# Editing a nanobody against a bacterial DUF4258 protein

A tyrosine on one of the target's strands was the landmark of this site, which also took in helical arginines and a loop rich in leucine and glutamine. The target was a bacterial DUF4258 domain-containing protein, and the binder was a nanobody.

Target sequence: MQVSVPQEIGPQFTRHATARLVQRGIKLADVEFTMRHGKKIYKQGLVFYVMIDKIARLRGESVRHLVVLASHEGNVVTVYKEKNALKKIKRASKIDQSLQLQEQVS

Starting nanobody: EVQLVESGGGLVQAGGSLRLSCAASGSIGRIHEVGWYRQAPGKQRVVVASILIDGHKEYSNSVKGRFTISRDNAKNTVYLQMNSLKPEDTAVYYCWLAEVSGREYWGQGTQVTVSS

Co-folded model of the target and the binder:
Amino acid sequence: MQVSVPQEIGPQFTRHATARLVQRGIKLADVEFTMRHGKKIYKQGLVFYVMIDKIARLRGESVRHLVVLASHEGNVVTVYKEKNALKKIKRASKIDQSLQLQEQVS
Amino acid sequence: EVQLVESGGGLVQAGGSLRLSCAASGSIGRIHEVGWYRQAPGKQRVVVASILIDGHKEYSNSVKGRFTISRDNAKNTVYLQMNSLKPEDTAVYYCWLAEVSGREYWGQGTQVTVSS
Repeated sequence: MQVSVPQEIGPQFTRHATARLVQRGIKLADVEFTMRHGKKIYKQGLVFYVMIDKIARLRGESVRHLVVLASHEGNVVTVYKEKNALKKIKRASKIDQSLQLQEQVS
Repeated sequence: EVQLVESGGGLVQAGGSLRLSCAASGSIGRIHEVGWYRQAPGKQRVVVASILIDGHKEYSNSVKGRFTISRDNAKNTVYLQMNSLKPEDTAVYYCWLAEVSGREYWGQGTQVTVSS
């Protein structure tokens, strides 16, 4: 069985993600739990870790609906709670493409 | 790299409405969030509203129910509809966007002044 190498140091947070933790009253331990046990979705070079109800019921309400958005290097870029996260992530490509309209440089 | 230009600010009576616009241009990396911050005199710049790449919208508690953030994909523009304005909403409002890399871009700001 392949086991990921454990992180000796907690995940790195952007300044924005740190501000969101405070603003939303989200505990670091719940972020770490969600990154370890949540559903992992790769979308357009990002990783969404999405808490699912099955696991939240075992852990507690503080992790319910938690979403952690991280870079592929594991840096947390933001954290939030979203009841419909899986559905919204599936649909996200239109918004991301429009924001990247100016990225095409020959 | 990226240029963000805000418009729509001004002086308005309490109870009134304003619509802020932010046009984005330039060459940019991968974006995860766009939105609005504000800075009142003598205070720190704080988040007002944002849209994440999955379409999730977030509002600060002080503006929920009064402000609405939206995006026009065809015009590469982000809007903030501000209704039921109060004197405490007086601030410079900044358009903001964040790249996955951690890089952030800010507009020059637009003044909103709400008189009683």

All structures were predicted, and every effect came from comparing computed interfaces, with nothing measured. Numbering runs sequentially along each chain, without an antibody scheme. Each round edited the best design so far, called the parent sequence, and was judged against it.

## CDR1, CDR2 and the target's strands

Round 1 combined L52->Y and D54->N in CDR2. Both old residues lay against that tyrosine, target Y80, and D54 also hydrogen-bonded to it and touched target K88 and I89. The pair came out behind in the prediction. No reliable pose emerged, so contacts could not explain the loss.

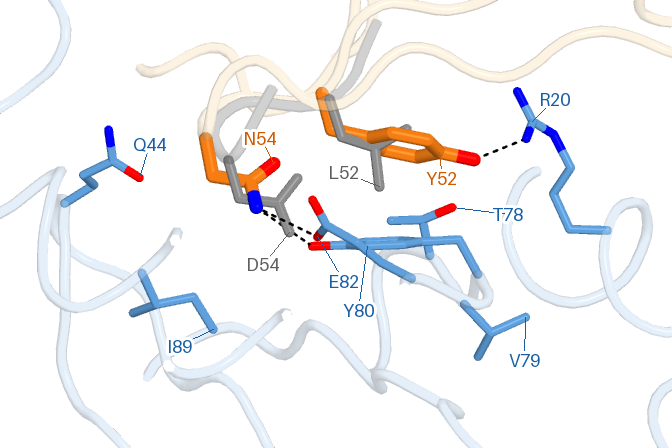
L52->Y and D54->N near target Y80, E82 and I89, with old side chains in gray, new ones in orange and target residues in blue. Dashes in these pictures mark polar contacts in a single prediction; a bond that most other predictions lack is treated as absent in the text.

Round 2 made R30->K and H32->M in CDR1. R30 had rested on target Q44 and hydrogen-bonded to its backbone, while H32 sat on target V77 and T78. These edits were expected to reduce affinity sharply. The binder could not be placed with confidence, and neither edit could be singled out.

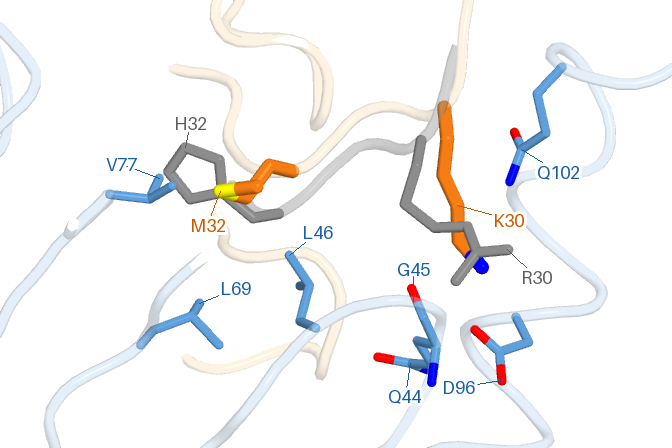
R30->K and H32->M beside target Q44, L46 and V77.

In round 3, S27->Y in CDR1 came with H56->E in CDR2. S27 had only grazed target V105, whereas H56 contacted target Y80 and hydrogen-bonded to target E82. The prediction put this variant far behind. Its pose was uncertain. A new carboxylate beside E82 could have been repelled, though the tyrosine may also have contributed.

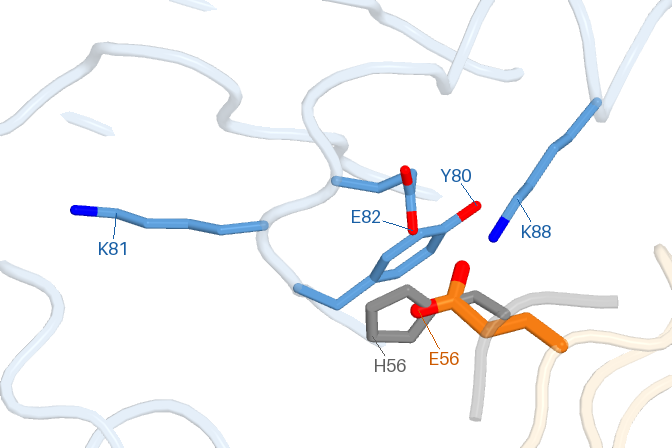
H56->E with target Y80, K81, E82 and K88.

Round 4 tried L52->I and D54->F, again replacing the leucine on target Y80 and the aspartate that touched target Y80, K88 and I89. The pair was expected to enhance affinity and became the parent sequence. I52 stayed on Y80. F54 gave up the hydrogen bond and settled among target K43, F48, I89, A92 and Q97. An aromatic ring plausibly suited this partly nonpolar patch better than a carboxylate, which is costly to bury, although the two edits were not separated.

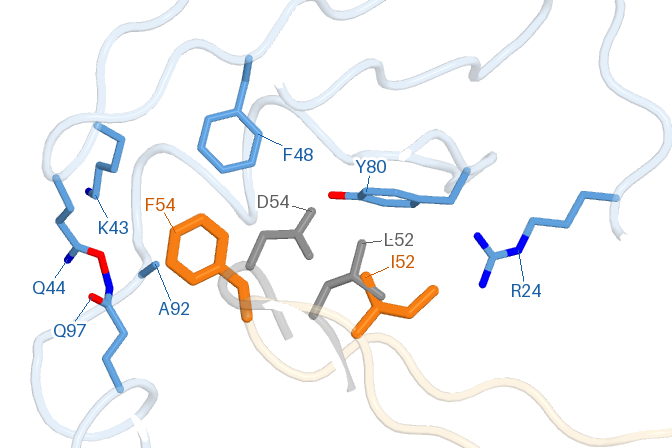
L52->I and D54->F among target K43, F48, Y80 and A92.

Round 5 paired H32->Y with F54->L. In the new parent sequence, H32 touched target H16, V77 and T78, and F54 occupied the patch around target F48. Predicted affinity fell steeply. With no dependable pose, crowding by the tyrosine and poorer filling by the leucine both remained guesses.

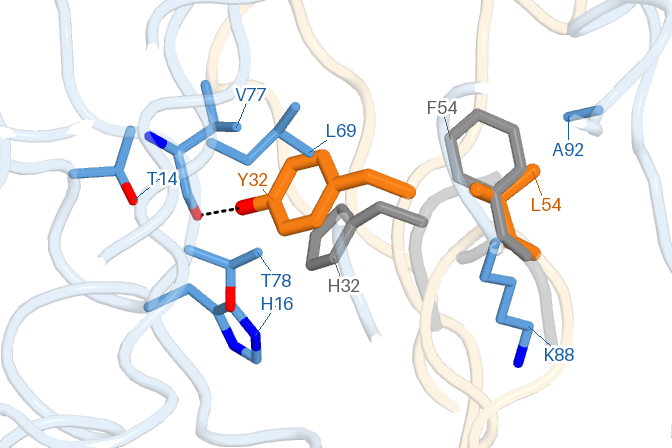
H32->Y and F54->L with target H16, V77, T78 and A92.

Round 6 made a single CDR1 edit, I31->Y, where the isoleucine had leaned on target L99. The variant came out about level in the prediction and was not kept. Y31 found no steady partner, the pose shifted, and polar links to target Q44, R24 and S98 disappeared. The contacts did not explain why those losses cost so little.

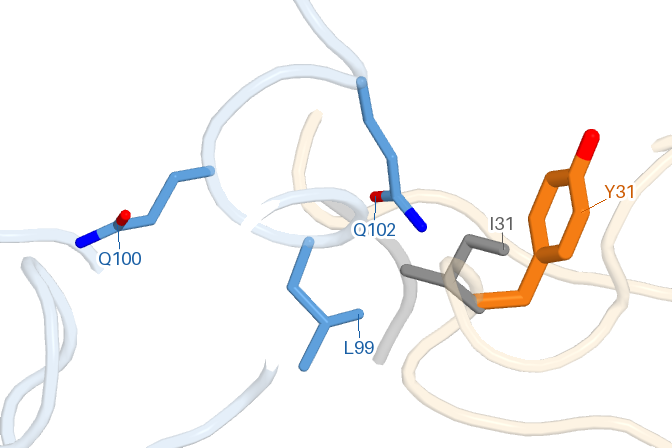
I31->Y near target L99, Q100 and Q102.

Round 7 brought I53->N and G55->L into CDR2. I53 had packed against target F48 and L69, while G55 just brushed target K88. Together the edits were expected to reduce affinity. N53 kept only F48, and L55 reached target I89 and A92. In the shifted pose, binder F54 lost target F48 and binder E33 lost its salt bridge to target R20. The leucine may have competed with F54 for space, or the asparagine may have been too polar for its neighbors.

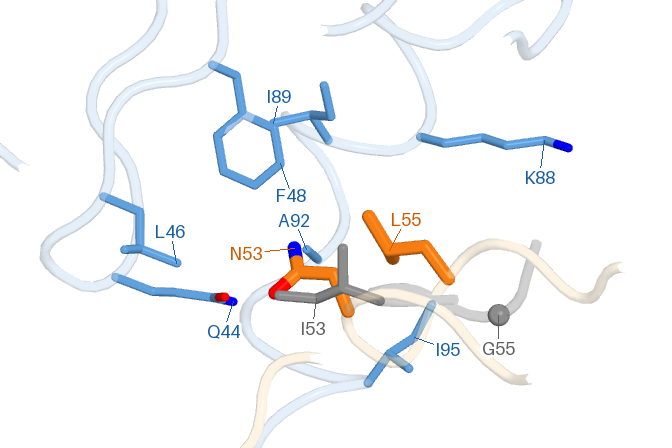
I53->N and G55->L beside target F48, K88, I89 and A92.

Round 8 tested I52->T at the isoleucine resting on target Y80. It came out behind in the prediction. T52 held no steady contact, and new packing elsewhere did not compensate. Threonine is branched like isoleucine but smaller and polar, which suggested that reaching the ring took more hydrocarbon.

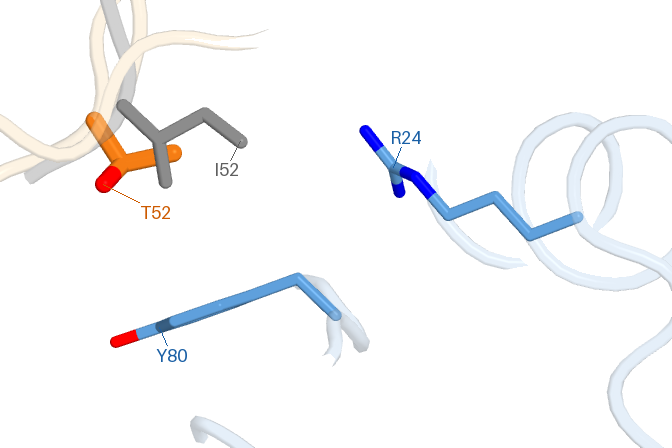
I52->T with target R24 and Y80.

## CDR1 beside target H16

Round 9 made E33->I. The glutamate had hydrogen-bonded to target H16 and formed salt bridges with target R20 and R24. The edit was expected to reduce affinity greatly. No trustworthy pose remained, but the likely cause was removing an acid from a positively charged helical face, where isoleucine could replace none of those bonds.

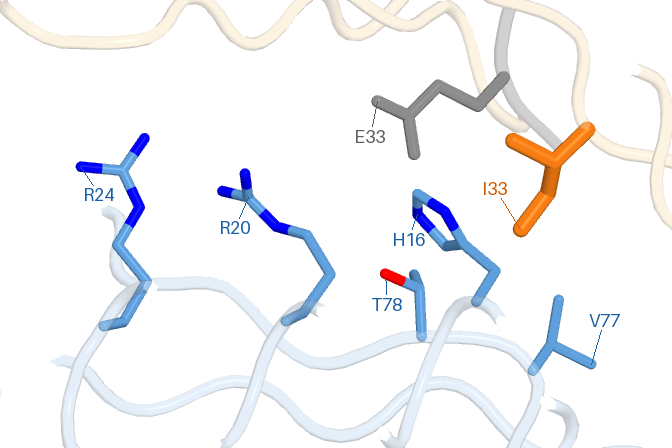
E33->I facing target H16, R20 and R24.

Next door, round 10 tried H32->N at the histidine touching target H16, V77 and T78. Predicted affinity was essentially unchanged, and the parent sequence stayed. N32 still lay on V77 and T78 and added a hydrogen bond to the V77 backbone. A compact polar side chain apparently could stand in for histidine.

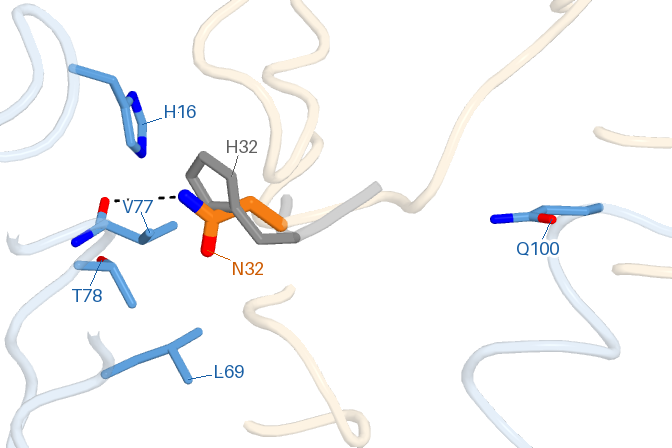
H32->N near target H16, V77 and T78.

## Along the target's L99 to Q102 loop

Round 11 combined I28->W in CDR1 with L97->Y in CDR3. I28 had skimmed target L99 and Q100, and L97 had no stable target contact. This variant came out ahead in the prediction, and both edits were carried forward. W28 lay against target L101, while Y97 had no steady partner. Elsewhere, binder V47 gained packing with target R20 and Q23, and binder F54 made a backbone hydrogen bond to target K88. Either edit could have been responsible.

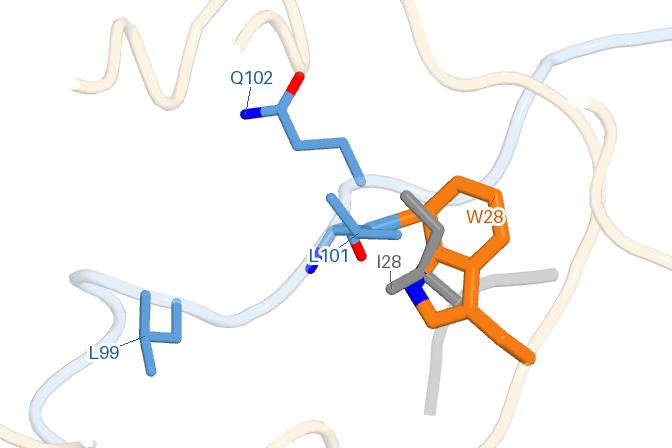
I28->W beside target L99, L101 and Q102.

Round 12 made W28->T, replacing the ring that lay on target L101. The edit was expected to enhance affinity and entered the parent sequence. T28 hardly reached L101, and hydrogen bonds to target Q44 and K88 were lost, so the contacts did not account for the gain. Perhaps a small polar residue simply sat more comfortably at this edge of the interface.

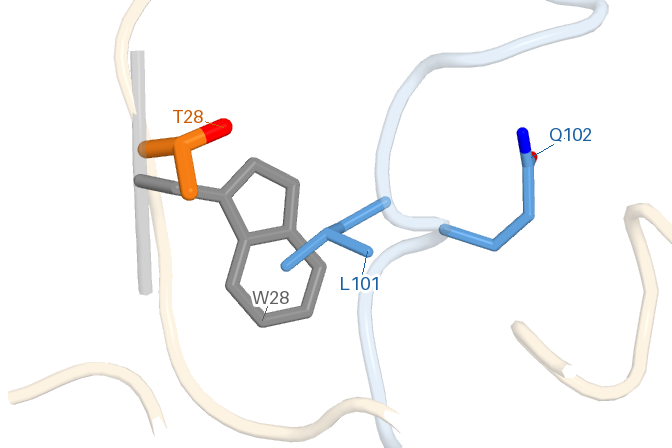
W28->T with target L101 and Q102.

In round 13, V34->L lengthened a CDR1 side chain that touched target L99. The prediction was about a tie, so valine stayed. L34 kept the same partner, while binder H56 lost its hydrogen bond to target E82. Either aliphatic residue seemed adequate against the target's leucine.

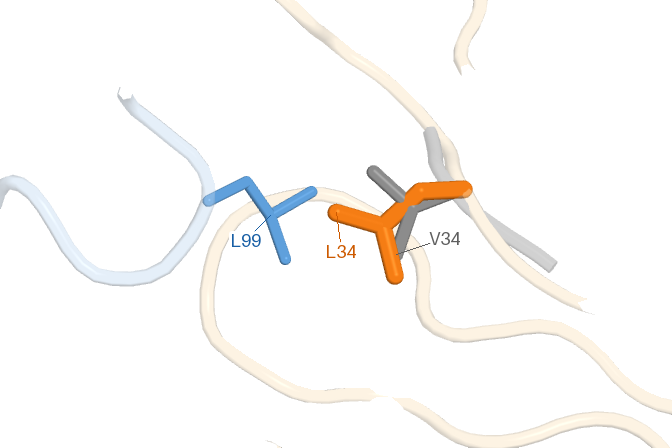
V34->L against target L99.

Round 14 introduced G29->V in CDR1, where the glycine had made only glancing contact with target Q100. It came out far behind in the prediction. V29 merely grazed target Q97 and S98. Binder R30 lost its hydrogen bond to target Q44, and binder I31 and N76 came away from target L99 and L101, respectively. Glycine allows backbone shapes that branched valine resists, so the edit may have distorted CDR1.

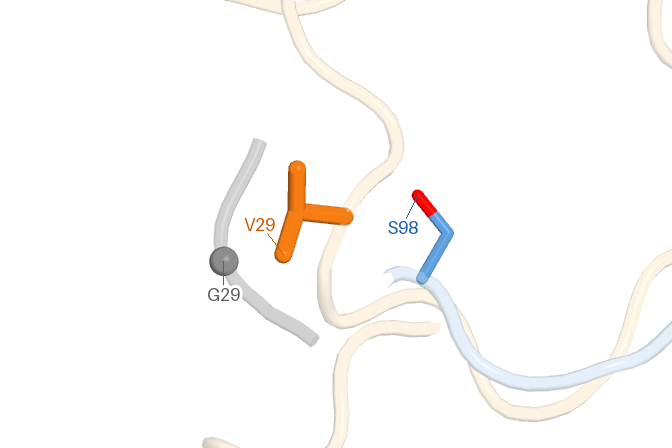
G29->V near target S98, with the old binder laid onto the new pose.

Round 15 joined T28->W with K57->L in CDR2. T28 had lightly touched target L101, and K57 had no consistent partner. The pair was expected to reduce affinity. W28 regained its packing on L101, L57 found no steady contact, and binder I31 left target L99. This agreed with the earlier preference for threonine, although K57->L may have shared the cost.

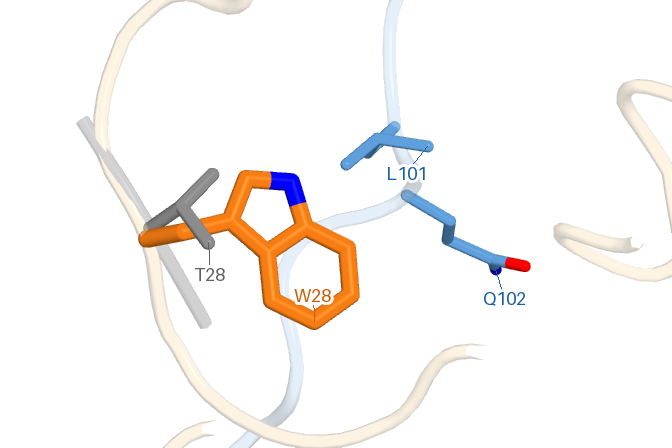
T28->W beside target L101 and Q102.

Round 16 paired G29->V with A98->N in CDR3. The glycine had brushed target Q100, and the alanine had no lasting contact. The variant fell behind the parent sequence in the prediction. V29 skimmed target Q100 and L101, N98 met target H16, and binder R30 moved its hydrogen bond from target Q44 to the backbone of target G45. The loss was milder than with G29->V alone, so N98 may have partly offset the valine.

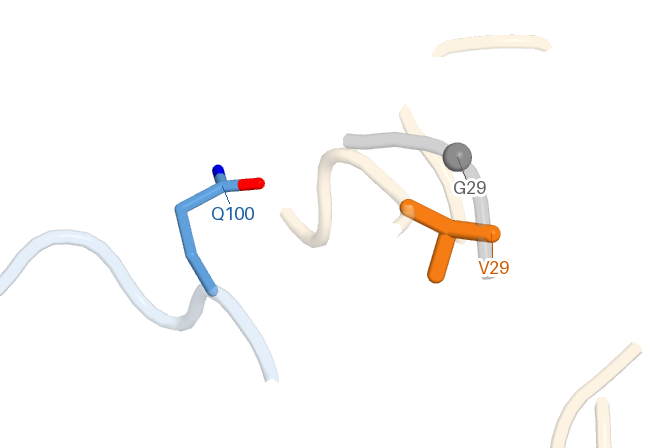
G29->V near target Q100.

## The whole interface

The best design came from round 12 and carried I28->T, L52->I, D54->F and L97->Y relative to the start. It came out far ahead of the starting nanobody in the prediction, with a confidently modelled interface.

Final nanobody: EVQLVESGGGLVQAGGSLRLSCAASGSTGRIHEVGWYRQAPGKQRVVVASIIIFGHKEYSNSVKGRFTISRDNAKNTVYLQMNSLKPEDTAVYYCWYAEVSGREYWGQGTQVTVSS

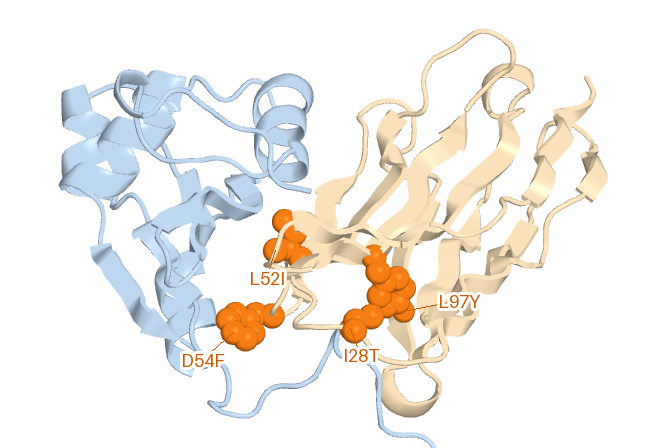
The final complex, with the target in pale blue, the binder in pale orange and side chains that differ from the start as orange spheres.

On the target's helical face, the predictions favored an acid at binder position 33, pairing with target H16, R20 and R24. On and around the strands, they favored nonpolar CDR2 residues: I52 on target Y80, I53 on target F48, and F54 in the patch around target F48, I89 and A92. Binder H56 supplied a hydrogen bond to target E82, and position 32 accepted histidine or asparagine.

Along the target's loop, the predictions favored threonine over tryptophan at binder position 28, glycine at 29, and valine or leucine at 34 against target L99. Binder Y97 touched target L101 in the final model, though its contribution was never isolated.

The clearest things to avoid were losing the acid at 33, putting valine at 29 and shrinking 52 to threonine. Glutamate at 56, methionine or tyrosine at 32, asparagine at 53 and leucine at 54 also appeared in disfavored designs, but only alongside other edits, so those warnings were less certain.